# Substitutions in a nanobody directed at an Acinetobacter nuclease-domain protein

The binder covers a surface where strands and a short helical stretch of the target present hydrophobic side chains, bordered by charged residues and exposed backbone. The target is the Phage-Barnase-EndoU-ColicinE5/D-RelE like nuclease 3 domain-containing protein from Acinetobacter, and the binder is a 121-residue nanobody (VHH).

Target sequence: MTTINNSENLIEKVGGIDRAIALEAMLQKHAVPEGWKISIINGMWHRSSVGFTHSDLRTAISEHDEFKVGDLVVHPKFDNKKIYEIIKIKGDLFTVFYDRNSHSFRSDLRHATPSEIKAGHRLEAERHG

Starting binder sequence: QVQLVETGGGLVQPGGSLRLSCTASGFNFKYYRMHWVRQAPGKGLEWLSSIRELSGYPSYADSVKGRFTISRDNAKNTLYLQMNSLQPDDTAVYFCARQIYGSRNGELDYWGQGTQVTVSS

The two are predicted to dock like this:
Amino acid sequence: MTTINNSENLIEKVGGIDRAIALEAMLQKHAVPEGWKISIINGMWHRSSVGFTHSDLRTAISEHDEFKVGDLVVHPKFDNKKIYEIIKIKGDLFTVFYDRNSHSFRSDLRHATPSEIKAGHRLEAERHG
Amino acid sequence: QVQLVETGGGLVQPGGSLRLSCTASGFNFKYYRMHWVRQAPGKGLEWLSSIRELSGYPSYADSVKGRFTISRDNAKNTLYLQMNSLQPDDTAVYFCARQIYGSRNGELDYWGQGTQVTVSS
Repeated sequence: MTTINNSENLIEKVGGIDRAIALEAMLQKHAVPEGWKISIINGMWHRSSVGFTHSDLRTAISEHDEFKVGDLVVHPKFDNKKIYEIIKIKGDLFTVFYDRNSHSFRSDLRHATPSEIKAGHRLEAERHG
Repeated sequence: QVQLVETGGGLVQPGGSLRLSCTASGFNFKYYRMHWVRQAPGKGLEWLSSIRELSGYPSYADSVKGRFTISRDNAKNTLYLQMNSLQPDDTAVYFCARQIYGSRNGELDYWGQGTQVTVSS
């Protein structure tokens, strides 16, 4: 069953979350009118009769980082490399599950990446680069 | 390579029960949300149920709630659908499917070949 996800489609269309954030910053820096529709051609944005707006992009970025019940997450600052499932959110307090319920704060967590899901554990990024 | 293989379909009388199995290989099964979907003759796909990766928390379509039970055994890389109180309207090909990781719309990327369930007197 296929569903439409405008926010995730938009992040992918612009080349990923880092490029989406950079694009949003560029649109803000150049004071691009909020109602303009924008398309990406060869890595460059253009006004067009179709496409997305600055507001669409901001919404997509916000929704990309939002935690929801059922999401898979890791603890980037802990020694623990397990992947957890969020089973309850109450404010900043999260109940997470690996093999039993545990508690974490929102600031302890980030989403697991596709590479981490494939590996079955949290992966470390290169530090000095 | 990702593979999903459904088994357990067959012919059953109204009121009967069947248990479907879906054996997964080629990926870390326990970190993927899994679904059951069916297609009745001449109709479109109907979502039936999903089950969360680790907790095993299930969700059901209203049409099957109370009659069908989804479960998973992550140690055996196997997804199950227990179907009770089957009626002729449940006649369909039943598919297991894997949800794309990170899909907020629940998009499904890999499907099994399906198993036929026929409910008939």

Numbering is sequential along each chain and follows no antibody scheme. All structures and changes in binding come from computation, not measurement.

At the start, the binder's CDR1 loop lies against target I117, CDR2 meets the strand bearing target E85, and CDR3 reaches from target L72 to the N-terminal region. Each mutant is built from and compared with the incumbent, the best design so far. Substitutions are always in the binder.

## S55N and R104K

S55 in CDR2 hydrogen-bonds to target E85 through both backbone and side chain, while R104 in CDR3 forms a salt bridge with target E8. Carrying S55N and R104K, the binder forms a predicted interaction far weaker than that of the starting design. No reliable pose emerges, so contacts cannot explain the loss.

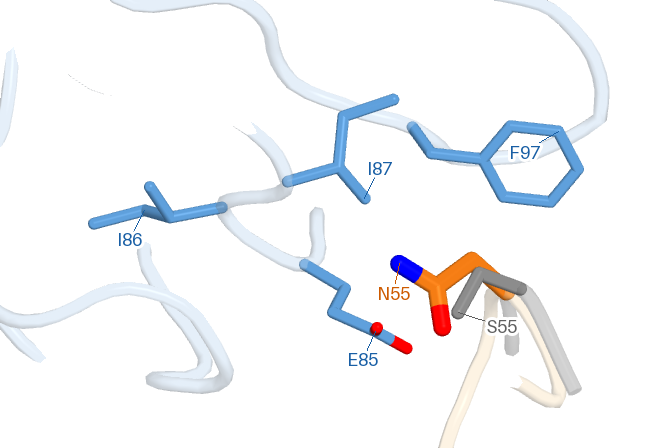
S55N is laid onto the earlier pose, with the old side chain gray, the new one orange, and target E85, I86, I87 and F97 blue. Throughout, dashed lines are the polar contacts of just the one model drawn; the text follows the consensus of the predictions, so the two can differ.

## Y31L

Y31 in CDR1 rests against target L72, I83, I117 and G120 and hydrogen-bonds to the G120 backbone. Modeling suggests that, upon Y31L, the binder gains affinity, and this mutant becomes the incumbent. Leucine keeps I83, I117 and G120 but gives up L72 and the hydrogen bond. This largely nonpolar patch may accommodate a compact aliphatic group more easily than a phenol ring.

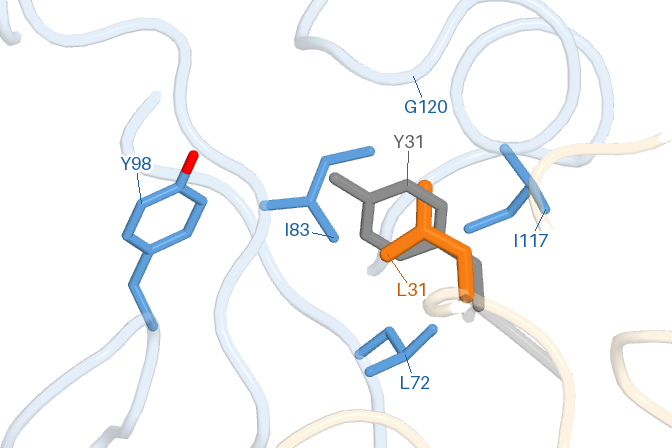
Y31L is shown with target L72, I83, Y98, I117 and G120.

## E53Q and N105S

E53 in CDR2 contacts target L72 close to the like-charged E85, and N105 in CDR3 grazes target T2. The E53Q/N105S mutant is predicted to bind better, and both substitutions are kept. Q53 retains L72, S105 brushes target T3, and binder R104 now meets target K68. Relief of charge repulsion is a plausible cause, although neither substitution is tested alone.

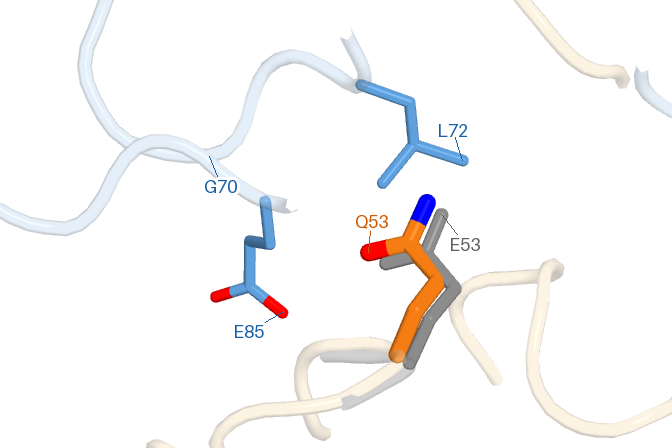
E53Q is shown with target G70, L72 and E85.

## K30R and Y32F

In CDR1, K30 makes marginal contact with target Y98 and Y32 lies on target I117. With K30R and Y32F, the binder ranks above the incumbent in predicted affinity and replaces it. R30 hydrogen-bonds to the target G120 backbone, while F32 keeps I117 without the hydroxyl. The gain could reflect the new bond, the less polar ring, or both.

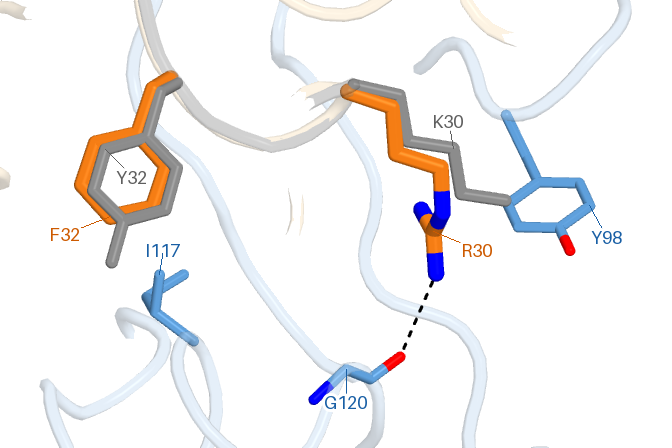
K30R and Y32F are shown with target Y98, I117 and G120.

## Q53A and Y101R

Q53 touches target L72. Y101 in CDR3 sits among target L72, A112, P114 and I117 and hydrogen-bonds to the A112 backbone. Together, Q53A and Y101R are expected to lower affinity sharply, so the incumbent stays. The mutant cannot be placed with confidence. A charge may be poorly suited to the tyrosine's hydrophobic site, but shortening Q53 may also contribute.

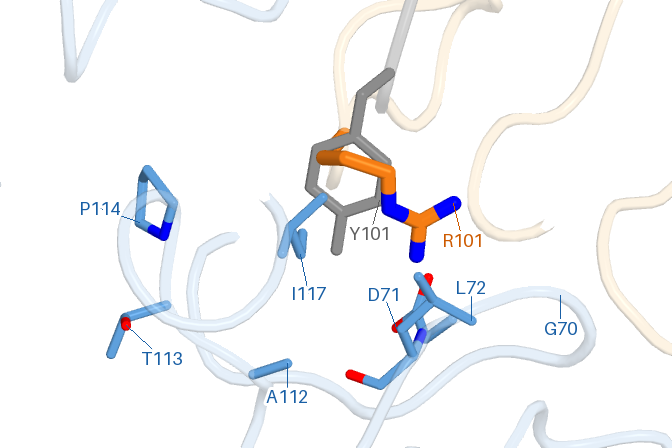
Y101R is shown with target residues including L72, A112, P114 and I117.

## G102T and L108Y

In CDR3, G102 has no persistent target contact and L108 only skims target M1. Carrying G102T and L108Y, the binder forms a much weaker computed interaction than the incumbent. T102 meets target E8, and Y108 finds no stable partner. Binder R104 gains a hydrogen bond to target H111, while binder R52 loses the incumbent's salt bridge to target E85. These distant changes suggest that the loop or the whole binder shifts.

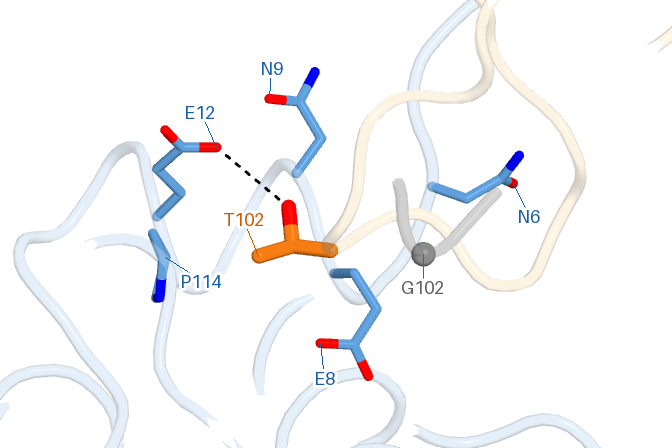
G102T is shown with target N6, E8, N9, E12 and P114.

## Q53A and S105P

Q53 rests on target L72, and S105 lightly touches target T2. Modeling suggests that, upon Q53A and S105P, the binder loses a great deal of affinity. P105 contacts target I4, but A53 leaves L72 and scarcely reaches target E85. Binder R52 loses its salt bridge, and binder R104 leaves target K68. Lost packing at position 53 or proline's constraint on CDR3 could be responsible.

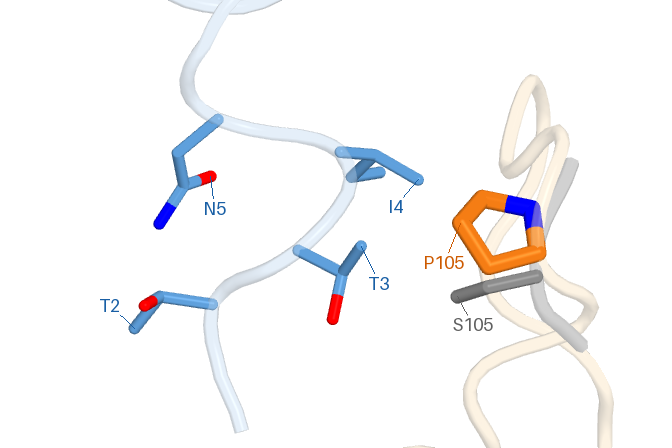
S105P is shown with target T2, T3, I4 and N5.

## Y101W and R104K

Y101 occupies the site formed by target L72, A112, P114 and I117. In the incumbent, R104 lies along target K68 and pairs with target D71. The prediction for the Y101W/R104K mutant is far worse binding. W101 keeps only P114 and I117 and lacks the A112 hydrogen bond, K104 pairs with target E63 instead, and the salt bridge from binder R52 disappears. The larger indole may fit poorly, though its effect cannot be separated from that of lysine.

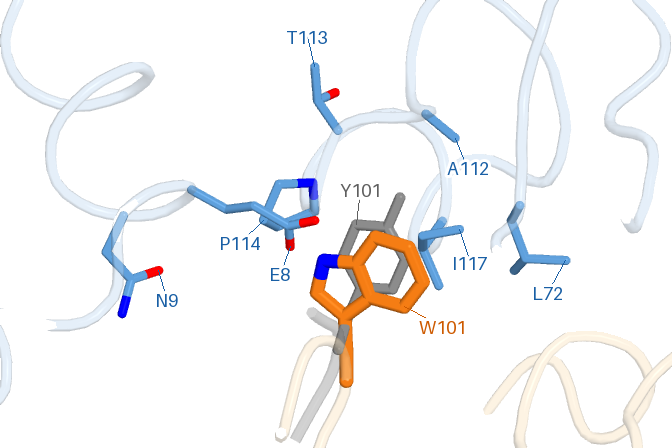
Y101W is shown with target residues including L72, A112, P114 and I117.

## L54F and G102R

L54 in CDR2 nestles against target Y84, E85 and F97, with a backbone hydrogen bond to E85, whereas G102 has no lasting partner. With L54F and G102R, the binder is predicted to rank far below the incumbent. Its placement is uncertain. Crowding at position 54 and lost glycine flexibility are both possible, but no contacts confirm either.

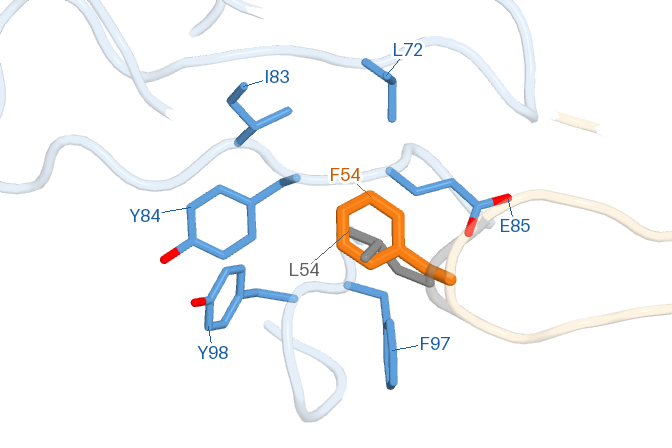
L54F is shown with target residues including Y84, E85 and F97.

## S55R and R104G

S55 hydrogen-bonds to target E85, and R104 engages target K68 and D71. S55R with R104G is expected to reduce affinity greatly. No dependable complex is obtained. Arginine may be too long to reproduce serine's close bonding despite its complementary charge, and glycine cannot form the D71 salt bridge.

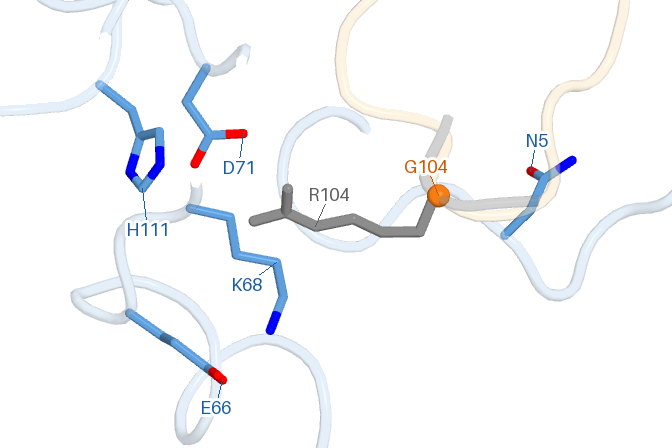
R104G is laid onto the earlier pose near target E66, K68, D71 and H111.

## L31Y and S105N

In the incumbent, L31 contacts target L72, I83, I117 and G120, and S105 grazes target T2. Carrying the reversions L31Y and S105N, the binder forms a weaker predicted interaction. Y31 regains its hydrogen bond to the G120 backbone as binder R30 loses its own, and N105 just reaches target N5. Tyrosine may compete with R30 for G120. The result agrees with the earlier preference for leucine, although position 105 also changes.

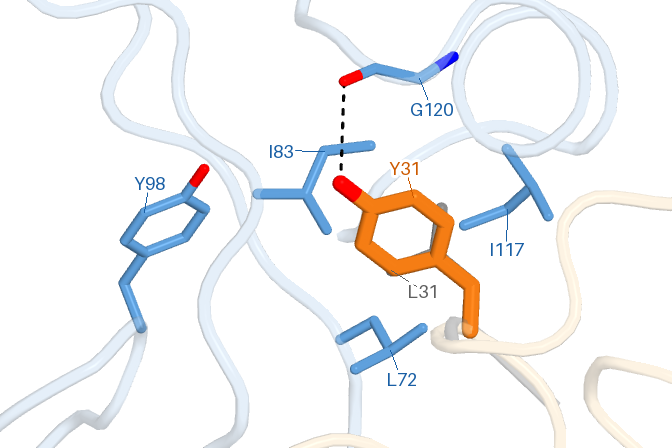
L31Y is shown with target L72, I83, Y98, I117 and G120.

## L31V and S55V

L31 fills the patch around target I83 and I117, while S55 bonds to target E85. Modeling suggests a large loss of affinity upon L31V and S55V, and gives no trustworthy pose. Valine may be too short at position 31, and at position 55 it offers no hydroxyl to E85.

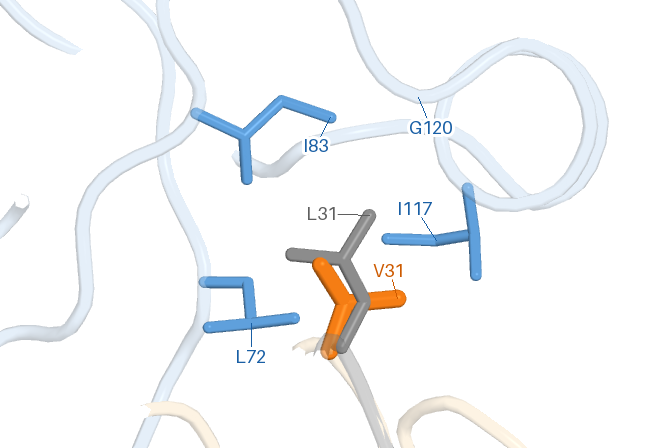
L31V is laid onto the earlier pose with target L72, I83, I117 and G120.

## L54G and R104L

L54 lies against target Y84, E85 and F97, and R104 against target K68 and D71. The L54G/R104L mutant is predicted to bind far worse, and its binding geometry is unresolved. Removing a hydrophobic side chain and a charge pair together probably weakens separate parts of the interface.

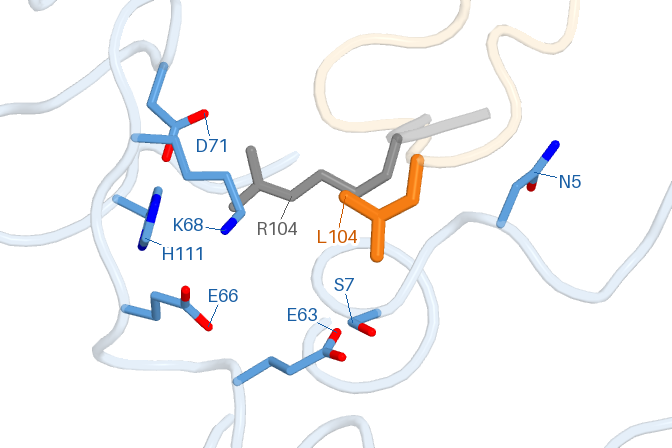
R104L is laid onto the earlier pose near target E63, E66, K68 and D71.

## I100V

I100 in CDR3 makes no sustained contact with the target. With I100V, the binder ranks alongside the incumbent in predicted affinity, and the substitution is not kept. V100 likewise has no steady partner, which may explain the tolerance. Binder S105 gains packing and a hydrogen bond to the backbone of target I4, without evident benefit.

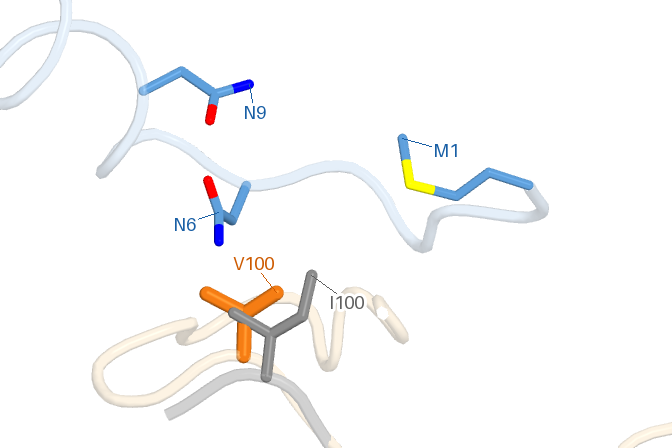
I100V is shown with target M1, N6 and N9.

## S105T

S105 has only glancing contact with target T2. S105T is expected to leave affinity essentially intact, and the incumbent stands. T105 holds no regular contact, consistent with a peripheral position. Binder R33 now touches target G70 and bonds to its backbone, with no clear net effect.

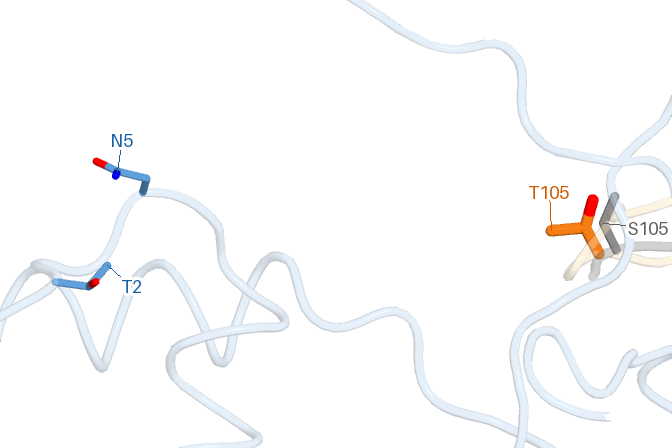
S105T is shown with target T2 and N5.

## R52H and R104Y

R52 in CDR2 forms a salt bridge with target E85, as R104 does with target D71. Carrying R52H and R104Y, the binder forms a weaker modeled interaction than the incumbent. H52 hydrogen-bonds to E85, Y104 only brushes target E63, E66 and K68, and binder R33 bonds to the target G70 backbone. These contacts apparently do not compensate for the lost charge pairs.

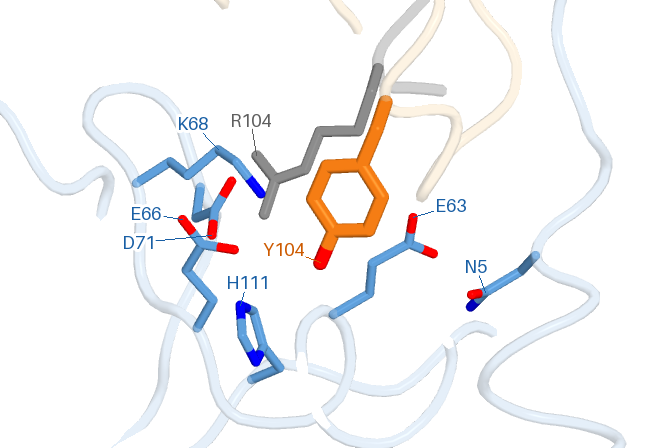
R104Y is shown with target residues including E63, E66, K68 and D71.

## The design with K30R, Y31L, Y32F, E53Q and N105S

The best design carries these five substitutions. It is predicted to bind far better than the starting design, with moderate confidence in the modeled interface.

Final binder sequence: QVQLVETGGGLVQPGGSLRLSCTASGFNFRLFRMHWVRQAPGKGLEWLSSIRQLSGYPSYADSVKGRFTISRDNAKNTLYLQMNSLQPDDTAVYFCARQIYGSRSGELDYWGQGTQVTVSS

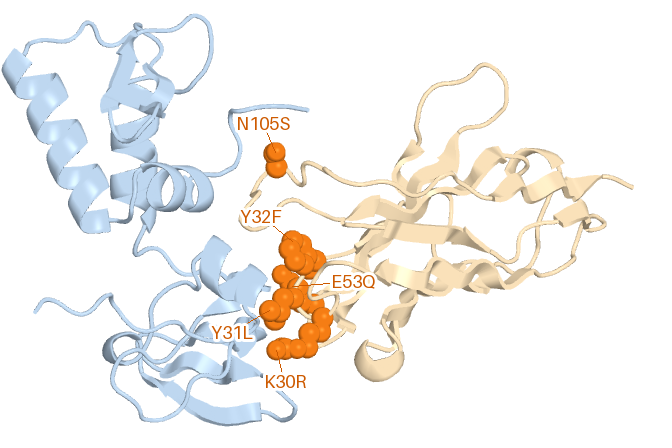
The final complex is shown with the target pale blue, the binder pale orange, and side chains that differ from the start as orange spheres.

## What the predictions favor

The predictions favor close-fitting nonpolar side chains on the target's hydrophobic surface. Binder L31 covers target L72, I83 and I117, binder F32 adjoins I117, and binder L54 meets target Y84 and F97. Binder Y101 combines packing on target L72, P114 and I117 with a bond to the A112 backbone. Of these, only leucine at position 31 is supported by an isolated substitution.

Around this core, the favored design pairs binder R52 and the small hydroxyl side chain of S55 with target E85, keeps a neutral glutamine at position 53, and pairs binder R104 with target D71. Binder N28 and R30 hydrogen-bond to the target backbone at I117, K118 and G120. Positions 100 and 105 tolerate the conservative changes tried singly.

The predictions disfavor an acid or alanine at position 53, replacement of R52, L54, S55, Y101 or R104, and added bulk at G102. Because these cautions come from paired substitutions, the cost at each position remains an inference.